Substitutions in a minibinder against a RadC-like JAB domain-containing protein

An arginine stands out from a helix of the target, a RadC-like JAB domain-containing protein from Microbacteriaceae, between a hydrophobic patch and an acidic loop. A 67-residue helical minibinder is modelled against this site. All structures and outcomes here are computed predictions, untested by experiment.

Target sequence: MCGDRALRGGSSSTTEAEAEFRTDCVSGPPGRPPRRQAGVMNPETLREHTLEGDDDLRDVLELLLQQANQRQLWLLFIDGRGRIGEPLMPMADYPEDPLEAVTTEDLGEVTHAHLLSQRIGMLRELTGNAAVVLVWERVGGEVVEDDVRVWARAMKRQAALLGIPLRAQFLLHDHGVRRLHADDVV

Starting binder: MTLEEIEKKYGVKLEDLIKANTAYEIFIQIGEIAEHSKDSEEFLEFMKDLKEADLELYKKVRKILYG

Modelled complex:
Amino acid sequence: MCGDRALRGGSSSTTEAEAEFRTDCVSGPPGRPPRRQAGVMNPETLREHTLEGDDDLRDVLELLLQQANQRQLWLLFIDGRGRIGEPLMPMADYPEDPLEAVTTEDLGEVTHAHLLSQRIGMLRELTGNAAVVLVWERVGGEVVEDDVRVWARAMKRQAALLGIPLRAQFLLHDHGVRRLHADDVV
Amino acid sequence: MTLEEIEKKYGVKLEDLIKANTAYEIFIQIGEIAEHSKDSEEFLEFMKDLKEADLELYKKVRKILYG
């Protein structure tokens, strides 16, 4: 089941952006229309925005999530048309060690990363989304440290093993969002 | 309908969902329950039945899925 509301949207900047756009547009035929800026998009506009690659996704994530204030995993989906799907799920209390074993009734003994990946795969299928995006939030700088590296590596491995379309992973740090590339998680 | 009747109807166990206290724990249990649904319509029926049987448990799940 998909919700229709983003968790972190709703800043007051929408009112200022609307007034700015109207002022620019009512001054007559200026020859070109105002260009929509990524920095003033609101949550409703974001659901209709087709992502044009991972730089675009990073910019949208900075608008949605802003800056780190705790240790938290964000789960996002991408729909079949390349737009941010639902749900958008913050999970602050995910385990510290992705490789520690946990016993389940349906999967037996698996690692936390295996379990989380399997559950993400089930929700992706149930909600009809095409891809998965993970954002690892933690207070600190942009340098990838072992806490994020171990988790991101484990999830990349589990997504490959389970056939889950993991499109990208990111670090949300004190100053914004950074994409995690393959050499960040080896 | 009761939680026990829901468990029989959908082939799920709700004990771990009832015990779950964090967003991560609740998400893990939602995923297990979703595995027992054949499609999204059956999951929606589960959510409707859950709402009528135990509003507080329904709110716990809904908060994770929809905010």
């Amino acid at each position: 089941m998909c919700g229709d509301r983003a968790l972190r949207g709703g800043s007051s900047s929408t009112t200022e952006a609307e007034a700015e756009f109207r002022t620019d547009c009512v001054s007559g035929p200026p020859g070109r229309p105002p260009r929509r800026q990524a920095g003033v998009m609101n949550p409703e506009t974001l659901r209709e925005h087709t992502l044009e690659g991972d730089d675009d996704l990073r910019d949208v994530l900075e608008l949605l999530l802003q800056q780190a204030n705790q240790r938290q995993l964000w789960l996002l989906f991408i729909d079949g048309r390349g737009r941010i799907g639902e749900p958008l799920m913050p999970m602050a209390d995910y385990p510290e060690d992705p490789l520690e074993a946990v016993t389940t009734e349906d999967l037996g003994e698996v690692t936390h990363a295996h379990l989380l990946s399997q559950r993400i795969g089930m929700l992706r299928e149930l909600t009809g989304n095409a891809a998965v995006v993970l954002v690892w939030e933690r207070v600190g700088g942009e340098v990838v440290e072992d806490d994020v590296r171990v988790w991101a590596r484990a999830m990349k491995r589990q997504a490959a093993l389970l056939g889950i379309p993991l499109r990208a992973q990111f670090l949300l740090h004190d100053h914004g969002v950074r994409r995690l590339h393959a050499d960040d998680v080896v | 309908m009761t939680l026990e009747e829901i468990e029989k109807k959908y082939g799920v166990k709700l004990e771990d969902l009832i015990k779950a206290n964090t967003a991560y724990e609740i998400f893990i249990q939602i995923g297990e329950i979703a595995e027992h649904s054949k499609d999204s319509e059956e999951f929606l029926e589960f959510m409707k039945d859950l709402k009528e049987a135990d509003l507080e448990l329904y709110k716990k799940v809904r908060k994770i899925l929809y905010g």

The arginine is target R119, and the acidic loop carries E105 and D106. Each variant substitutes binder residues in the parent, the best design so far, and is compared with it.

1. I28->H + E32->K alters two neighbours of target R119: I28 packs against it, L115 and L116, while E32 forms a salt bridge with it. The variant ranks lower. H28 keeps the packing but loses a backbone hydrogen bond to R119, and K32 pairs with target E105 instead. A looser hold on the arginine may be responsible.

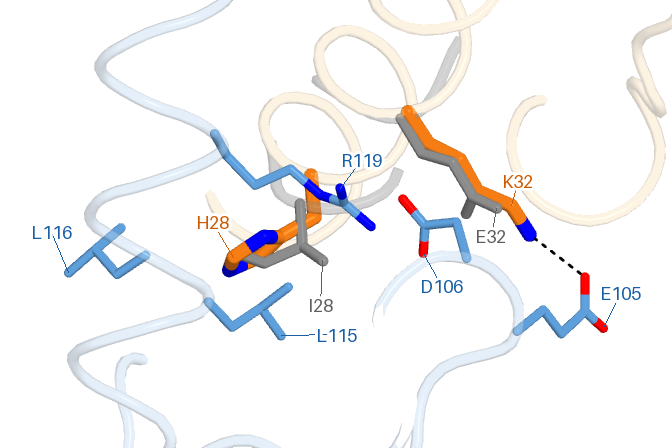
I28->H + E32->K beside target E105, L115 and R119, with old side chains gray, new ones orange and target residues blue. In every panel, a dashed line is a polar contact in that particular model; the text counts only contacts that most of the models share.

2. I28->A + E32->A + E35->K + I64->V changes three partners of target R119 and shortens I64, which rests on target M89. Predicted affinity falls sharply. The alanines and valine make little side-chain contact, and K35 lies against target D106 and M122. Losing hydrophobic packing along with both salt bridges to R119 probably accounts for the fall.

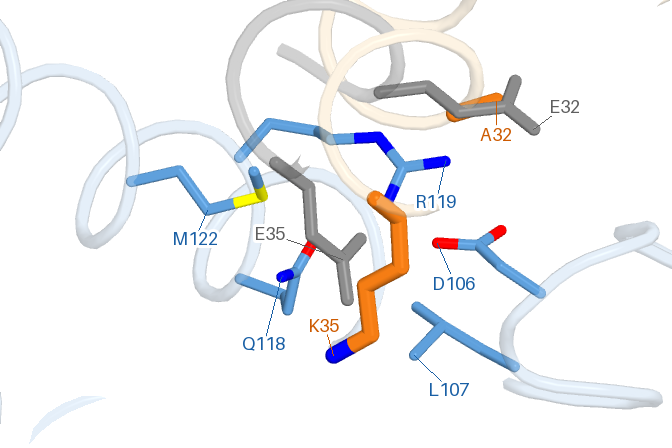
E35->K + E32->A near target D106, R119 and M122.

3. A23->R + Y24->L replaces an alanine on target M91 and a tyrosine lying among M91, D93, Y94, P95 and L116. This design ranks far lower. R23 meets target P90, and L24 reaches only D93 and Y94, suggesting that leucine cannot cover the ring's site.

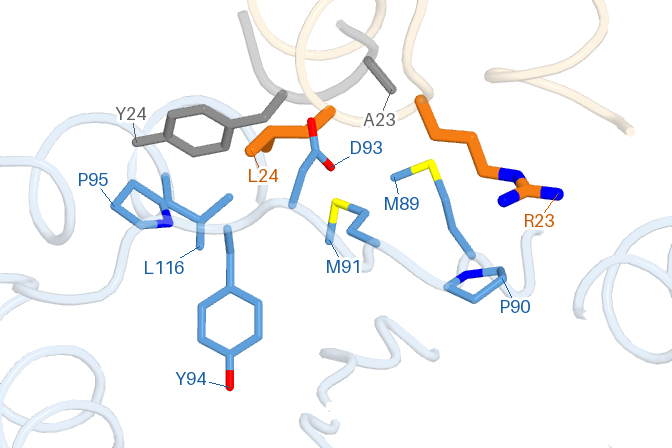
Y24->L + A23->R at target P90, M91, D93 and Y94.

4. In I28->K + L44->A + I64->V + Y66->F, only I28 and I64 start with steady contacts, on the target's R119 helix and M89 respectively. The variant underperforms badly in silico. K28 packs only against target L115, and V64 and F66 merely graze the surface. Reduced hydrophobic contact is a plausible cause.

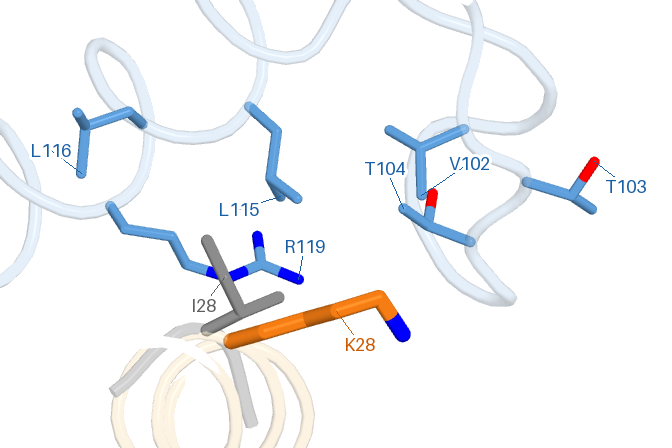
I28->K beside target L115, L116 and R119.

5. Y24->W + F27->Y enlarges two rings: Y24 on the target loop around Y94, and F27 in a pocket of target L75, M89, M91, L116, R119, I120 and L123. By the model, binding is far less likely. No reliable placement emerges, so contacts cannot show which substitution matters.

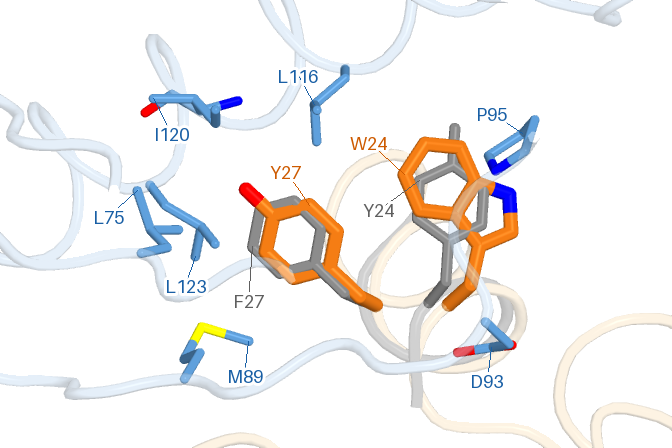
F27->Y + Y24->W with target L75, M89, P95 and L116.

6. E4->K + F27->L + I28->D + Y66->F changes the pocket phenylalanine, its neighbour on target L115 and L116, and two residues without steady contacts. Predicted affinity falls. In a shifted pose, L27 fills less of the pocket, D28 trades packing for a salt bridge to target R119, and F66 meets target C25 and P87. The gains apparently do not repay the lost burial.

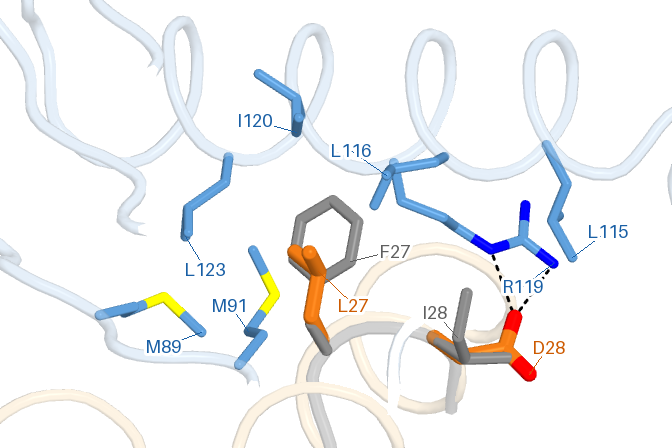
F27->L + I28->D near target M91, L116 and R119, with the parent overlaid on the new pose.

7. Y24->W + F27->L + I28->D + Y66->F replaces all three binder residues that pack around target L116, plus the unengaged Y66. It ranks far lower, with no dependable pose. The last three substitutions cost less in variant 6, which casts suspicion on tryptophan at position 24.

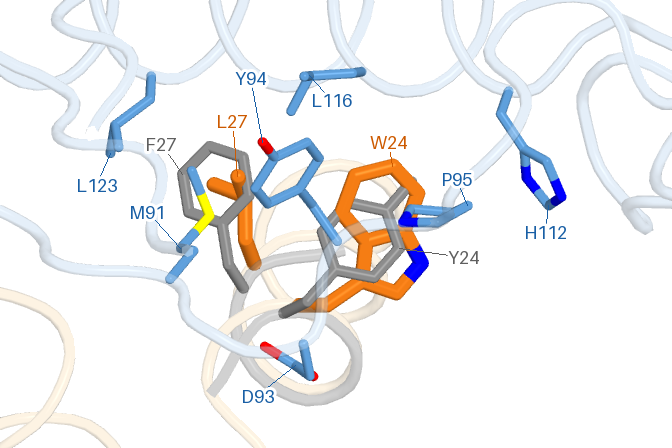
F27->L + Y24->W with target M91, Y94, L116 and L123.

8. F27->L + L44->F shrinks the pocket residue and enlarges one with no steady target contact. The variant ranks higher and becomes the parent. L27 retains target M89, M91, R119 and L123, F44 brushes L126, and binder T22 gains a hydrogen bond to target D93. These contacts do not readily explain the gain, although F44 might improve the binder's own packing.

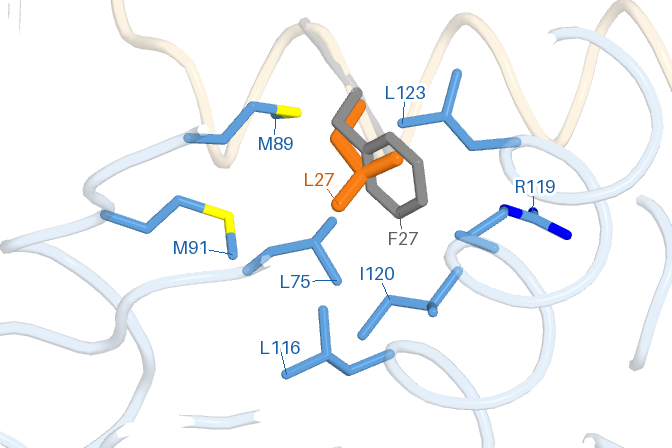
F27->L among target M89, M91, R119 and L123, with the earlier binder overlaid on the new pose.

9. D16->N + L27->F + E32->K + S37->L restores the pocket ring, reverses a charge near target D106 and R119, and changes two residues lacking steady contacts. Predicted affinity rises, and all four are carried forward. As the pose shifts, F27 regains the full pocket, K32 bridges to target E105, which N16 grazes, and L37 covers target L126. Broader hydrophobic contact and a better charge match probably both contribute.

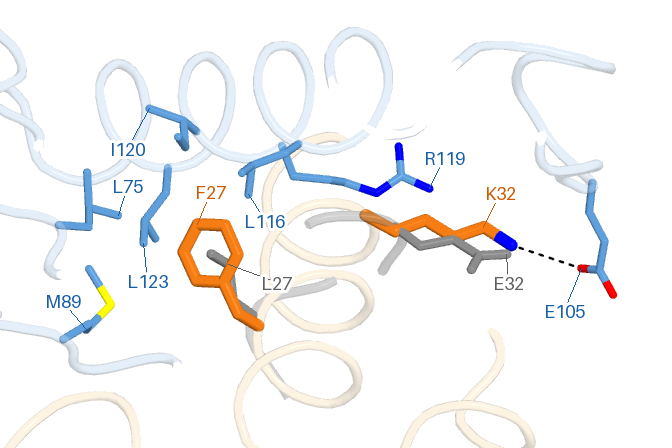
L27->F + E32->K with target L75, E105, R119 and I120.

10. Y24->L + F27->L + E35->K + I64->V removes the rings from the target's Y94 loop and pocket, and alters residues on M122 and near M89. The design underperforms heavily in silico and cannot be placed with confidence. Losing both aromatic anchors is a reasonable but unproven explanation.

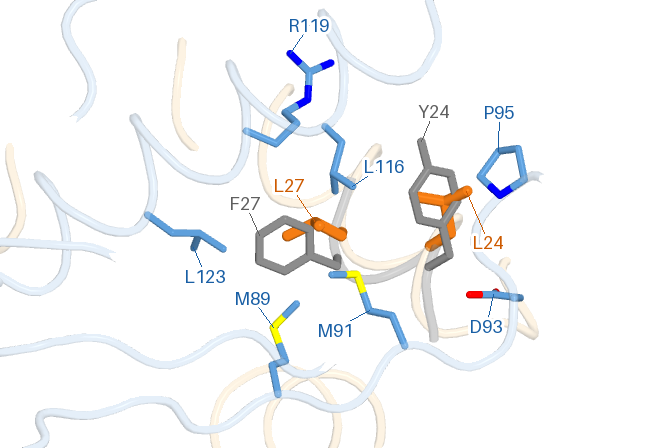
F27->L + Y24->L with target M89, M91, P95 and L116.

11. T22->K + K32->Y replaces a threonine on target D93 and the lysine paired with E105. The ranking is about level, and the parent stays. K22 still touches D93, and Y32 rests on target D106. In the shifted pose, binder E35 bridges to target R119, perhaps offsetting the lost ion pair.

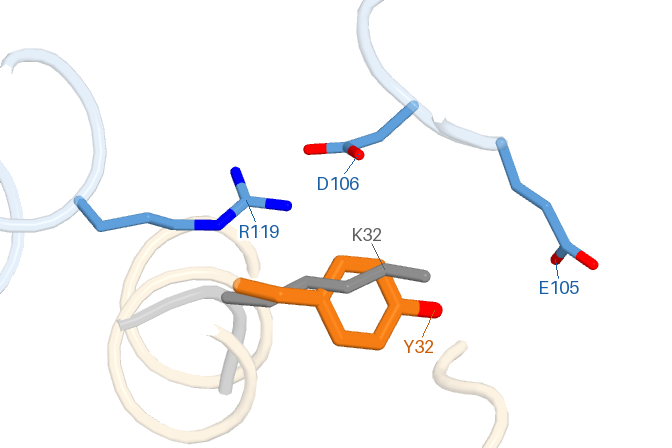
K32->Y beside target E105, D106 and R119.

12. A23->I + Y24->Q + K32->H + S40->Q alters contacts with target M91, the Y94 loop, E105 and the L126 backbone, respectively. The model makes binding much less likely and finds no trustworthy pose. This fits a need for the Y24 ring without isolating it.

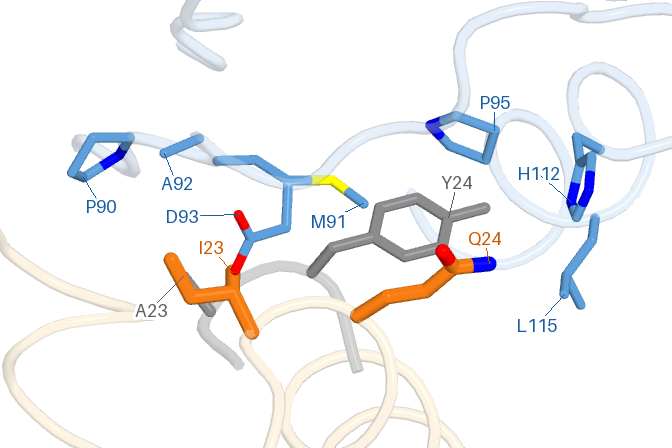
Y24->Q + A23->I near target M91, D93 and P95.

13. K32->D + K38->R + D39->G + F43->Y changes the partner of target E105, two loop residues skimming L126, and a ring packed against L126. Predicted affinity falls steeply. The binder shifts, with D32 bridging to target R119 but lying near the like-charged D106. Y43 stays on L126, while R38 and G39 lose touch. Repulsion, a looser loop or the added hydroxyl could each contribute.

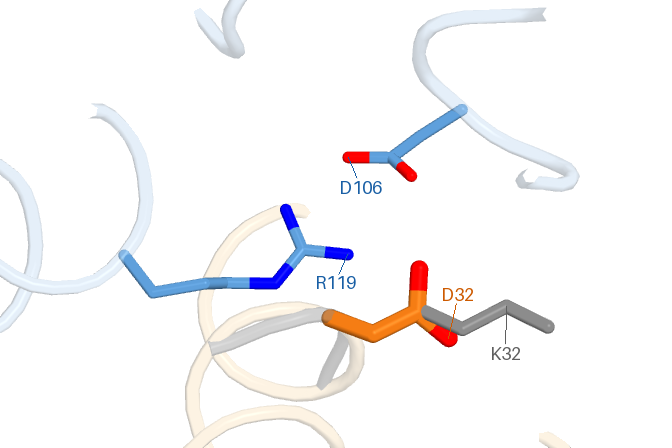
K32->D near target D106 and R119, with the parent overlaid on the new pose.

14. A34->L + F43->N changes two residues on target L126, of which A34 also touches M122. The variant ranks far lower. L34 keeps only L126, N43 scarcely reaches it, and binder L37 and S40 lose their hold on it as the pose moves. Crowding at 34 or polarity at 43 probably disrupts this cluster.

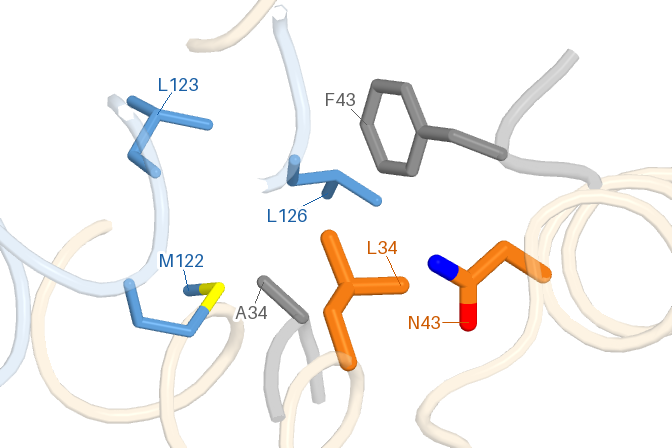
A34->L + F43->N at target M122, L123 and L126.

15. A23->Y + F27->Y replaces the alanine on target M91 and D93 and the pocket phenylalanine. Predicted affinity is essentially unchanged, so the parent is kept. In a shifted pose, Y23 spreads over target M89, P90 and M91. Y27 loses several pocket contacts but hydrogen-bonds to the M89 backbone, which may compensate by satisfying its hydroxyl.

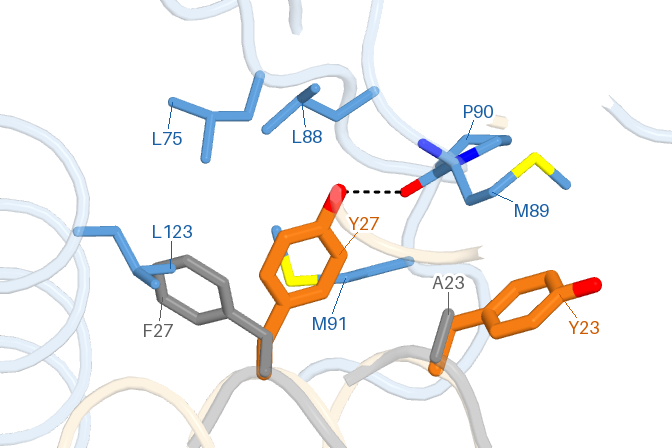
F27->Y + A23->Y near target M89, P90 and M91, with the parent overlaid on the new pose.

16. Y24->P + F27->L replaces the rings on the target's Y94 loop and in its pocket. By the model, this variant is far less likely to bind. It docks differently, with both new residues on target M122. Proline lacks the aromatic surface and backbone NH of tyrosine, and presumably cannot hold the loop.

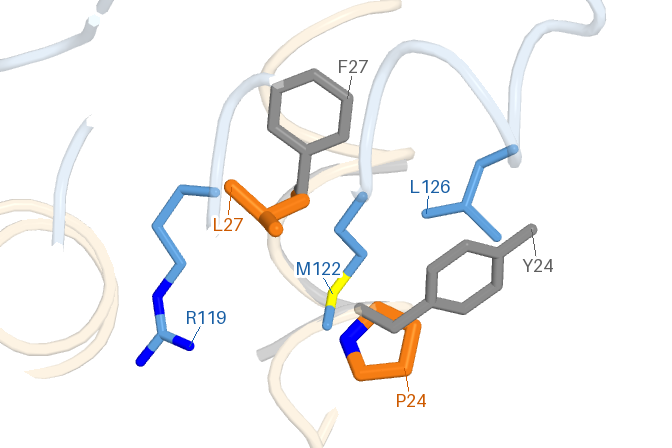
F27->L + Y24->P near target R119, M122 and L126, with the parent overlaid on the new pose.

17. I28->Q + L65->H puts polar groups in place of the isoleucine on target L115, L116 and R119 and a leucine loosely adjoining P87 and M89. It underperforms in silico. The pose shifts, and H65 settles against P87 and M89, but Q28 retains only L115. Position 28 again appears to suit a hydrophobic side chain.

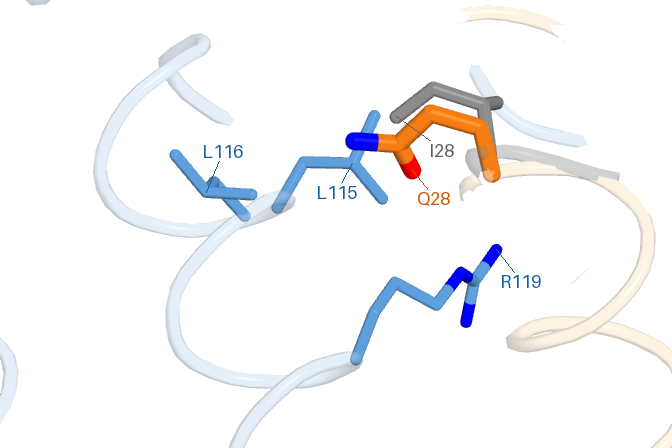
I28->Q beside target L115, L116 and R119, with the parent overlaid on the new pose.

18. S40->E + I64->V changes a serine whose backbone bonds to that of target L126 and an isoleucine grazing M89. The variant outperforms the parent in silico, and both substitutions are kept. E40 preserves the bond and adds target T127, while V64 remains marginal. Binder K51 and Y58 gain a salt bridge and a hydrogen bond to target D24, so a wider interface may explain the gain.

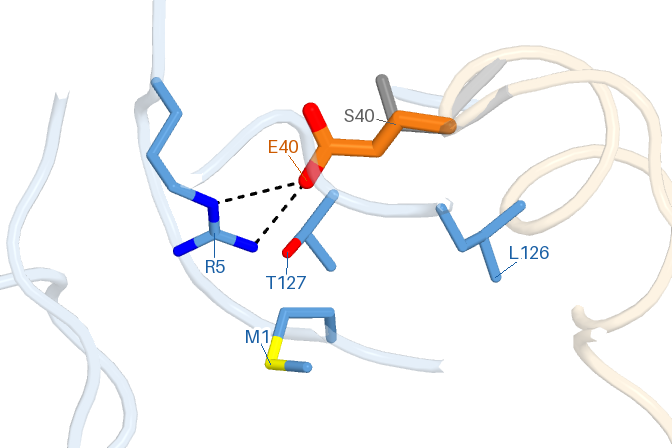
S40->E with target M1, R5, L126 and T127, with the earlier binder overlaid on the new pose.

Variant 18 is the best design overall, ranking far higher than the start, with a confidently predicted interface. It carries D16->N + E32->K + S37->L + S40->E + L44->F + I64->V.

Final binder: MTLEEIEKKYGVKLENLIKANTAYEIFIQIGKIAEHLKDEEEFFEFMKDLKEADLELYKKVRKVLYG

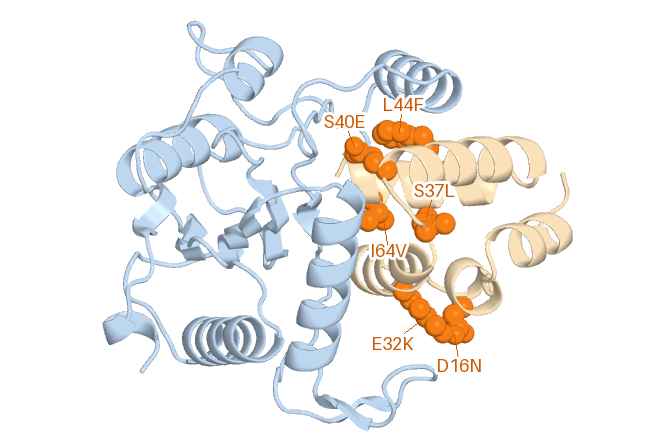
The final complex, with the target pale blue, the binder pale orange and side chains that differ from the start as orange spheres.

The predictions favor a hydrophobic core on the binder's third helix: tyrosine at 24 against target D93 to P95, phenylalanine at 27 in the pocket, and isoleucine at 28 on target L115, L116 and R119. Position 27 is the most forgiving of these, accepting leucine or tyrosine in some combinations. Lysine at 32 complements the acidic loop but does not appear essential.

Around target L126, the favored arrangement is a small residue at 34, leucine at 37, phenylalanine at 43 and a backbone hydrogen bond from 40. Farther out, binder F44 covers target A17, E18 and F21, while binder K51, Y58 and R62 offer polar partners to target D24.

No substitution is tested alone, so individual roles remain inferences. With that caveat, the predictions argue against replacing binder Y24 or F43, placing small or polar residues at 28, and putting lysine at 35.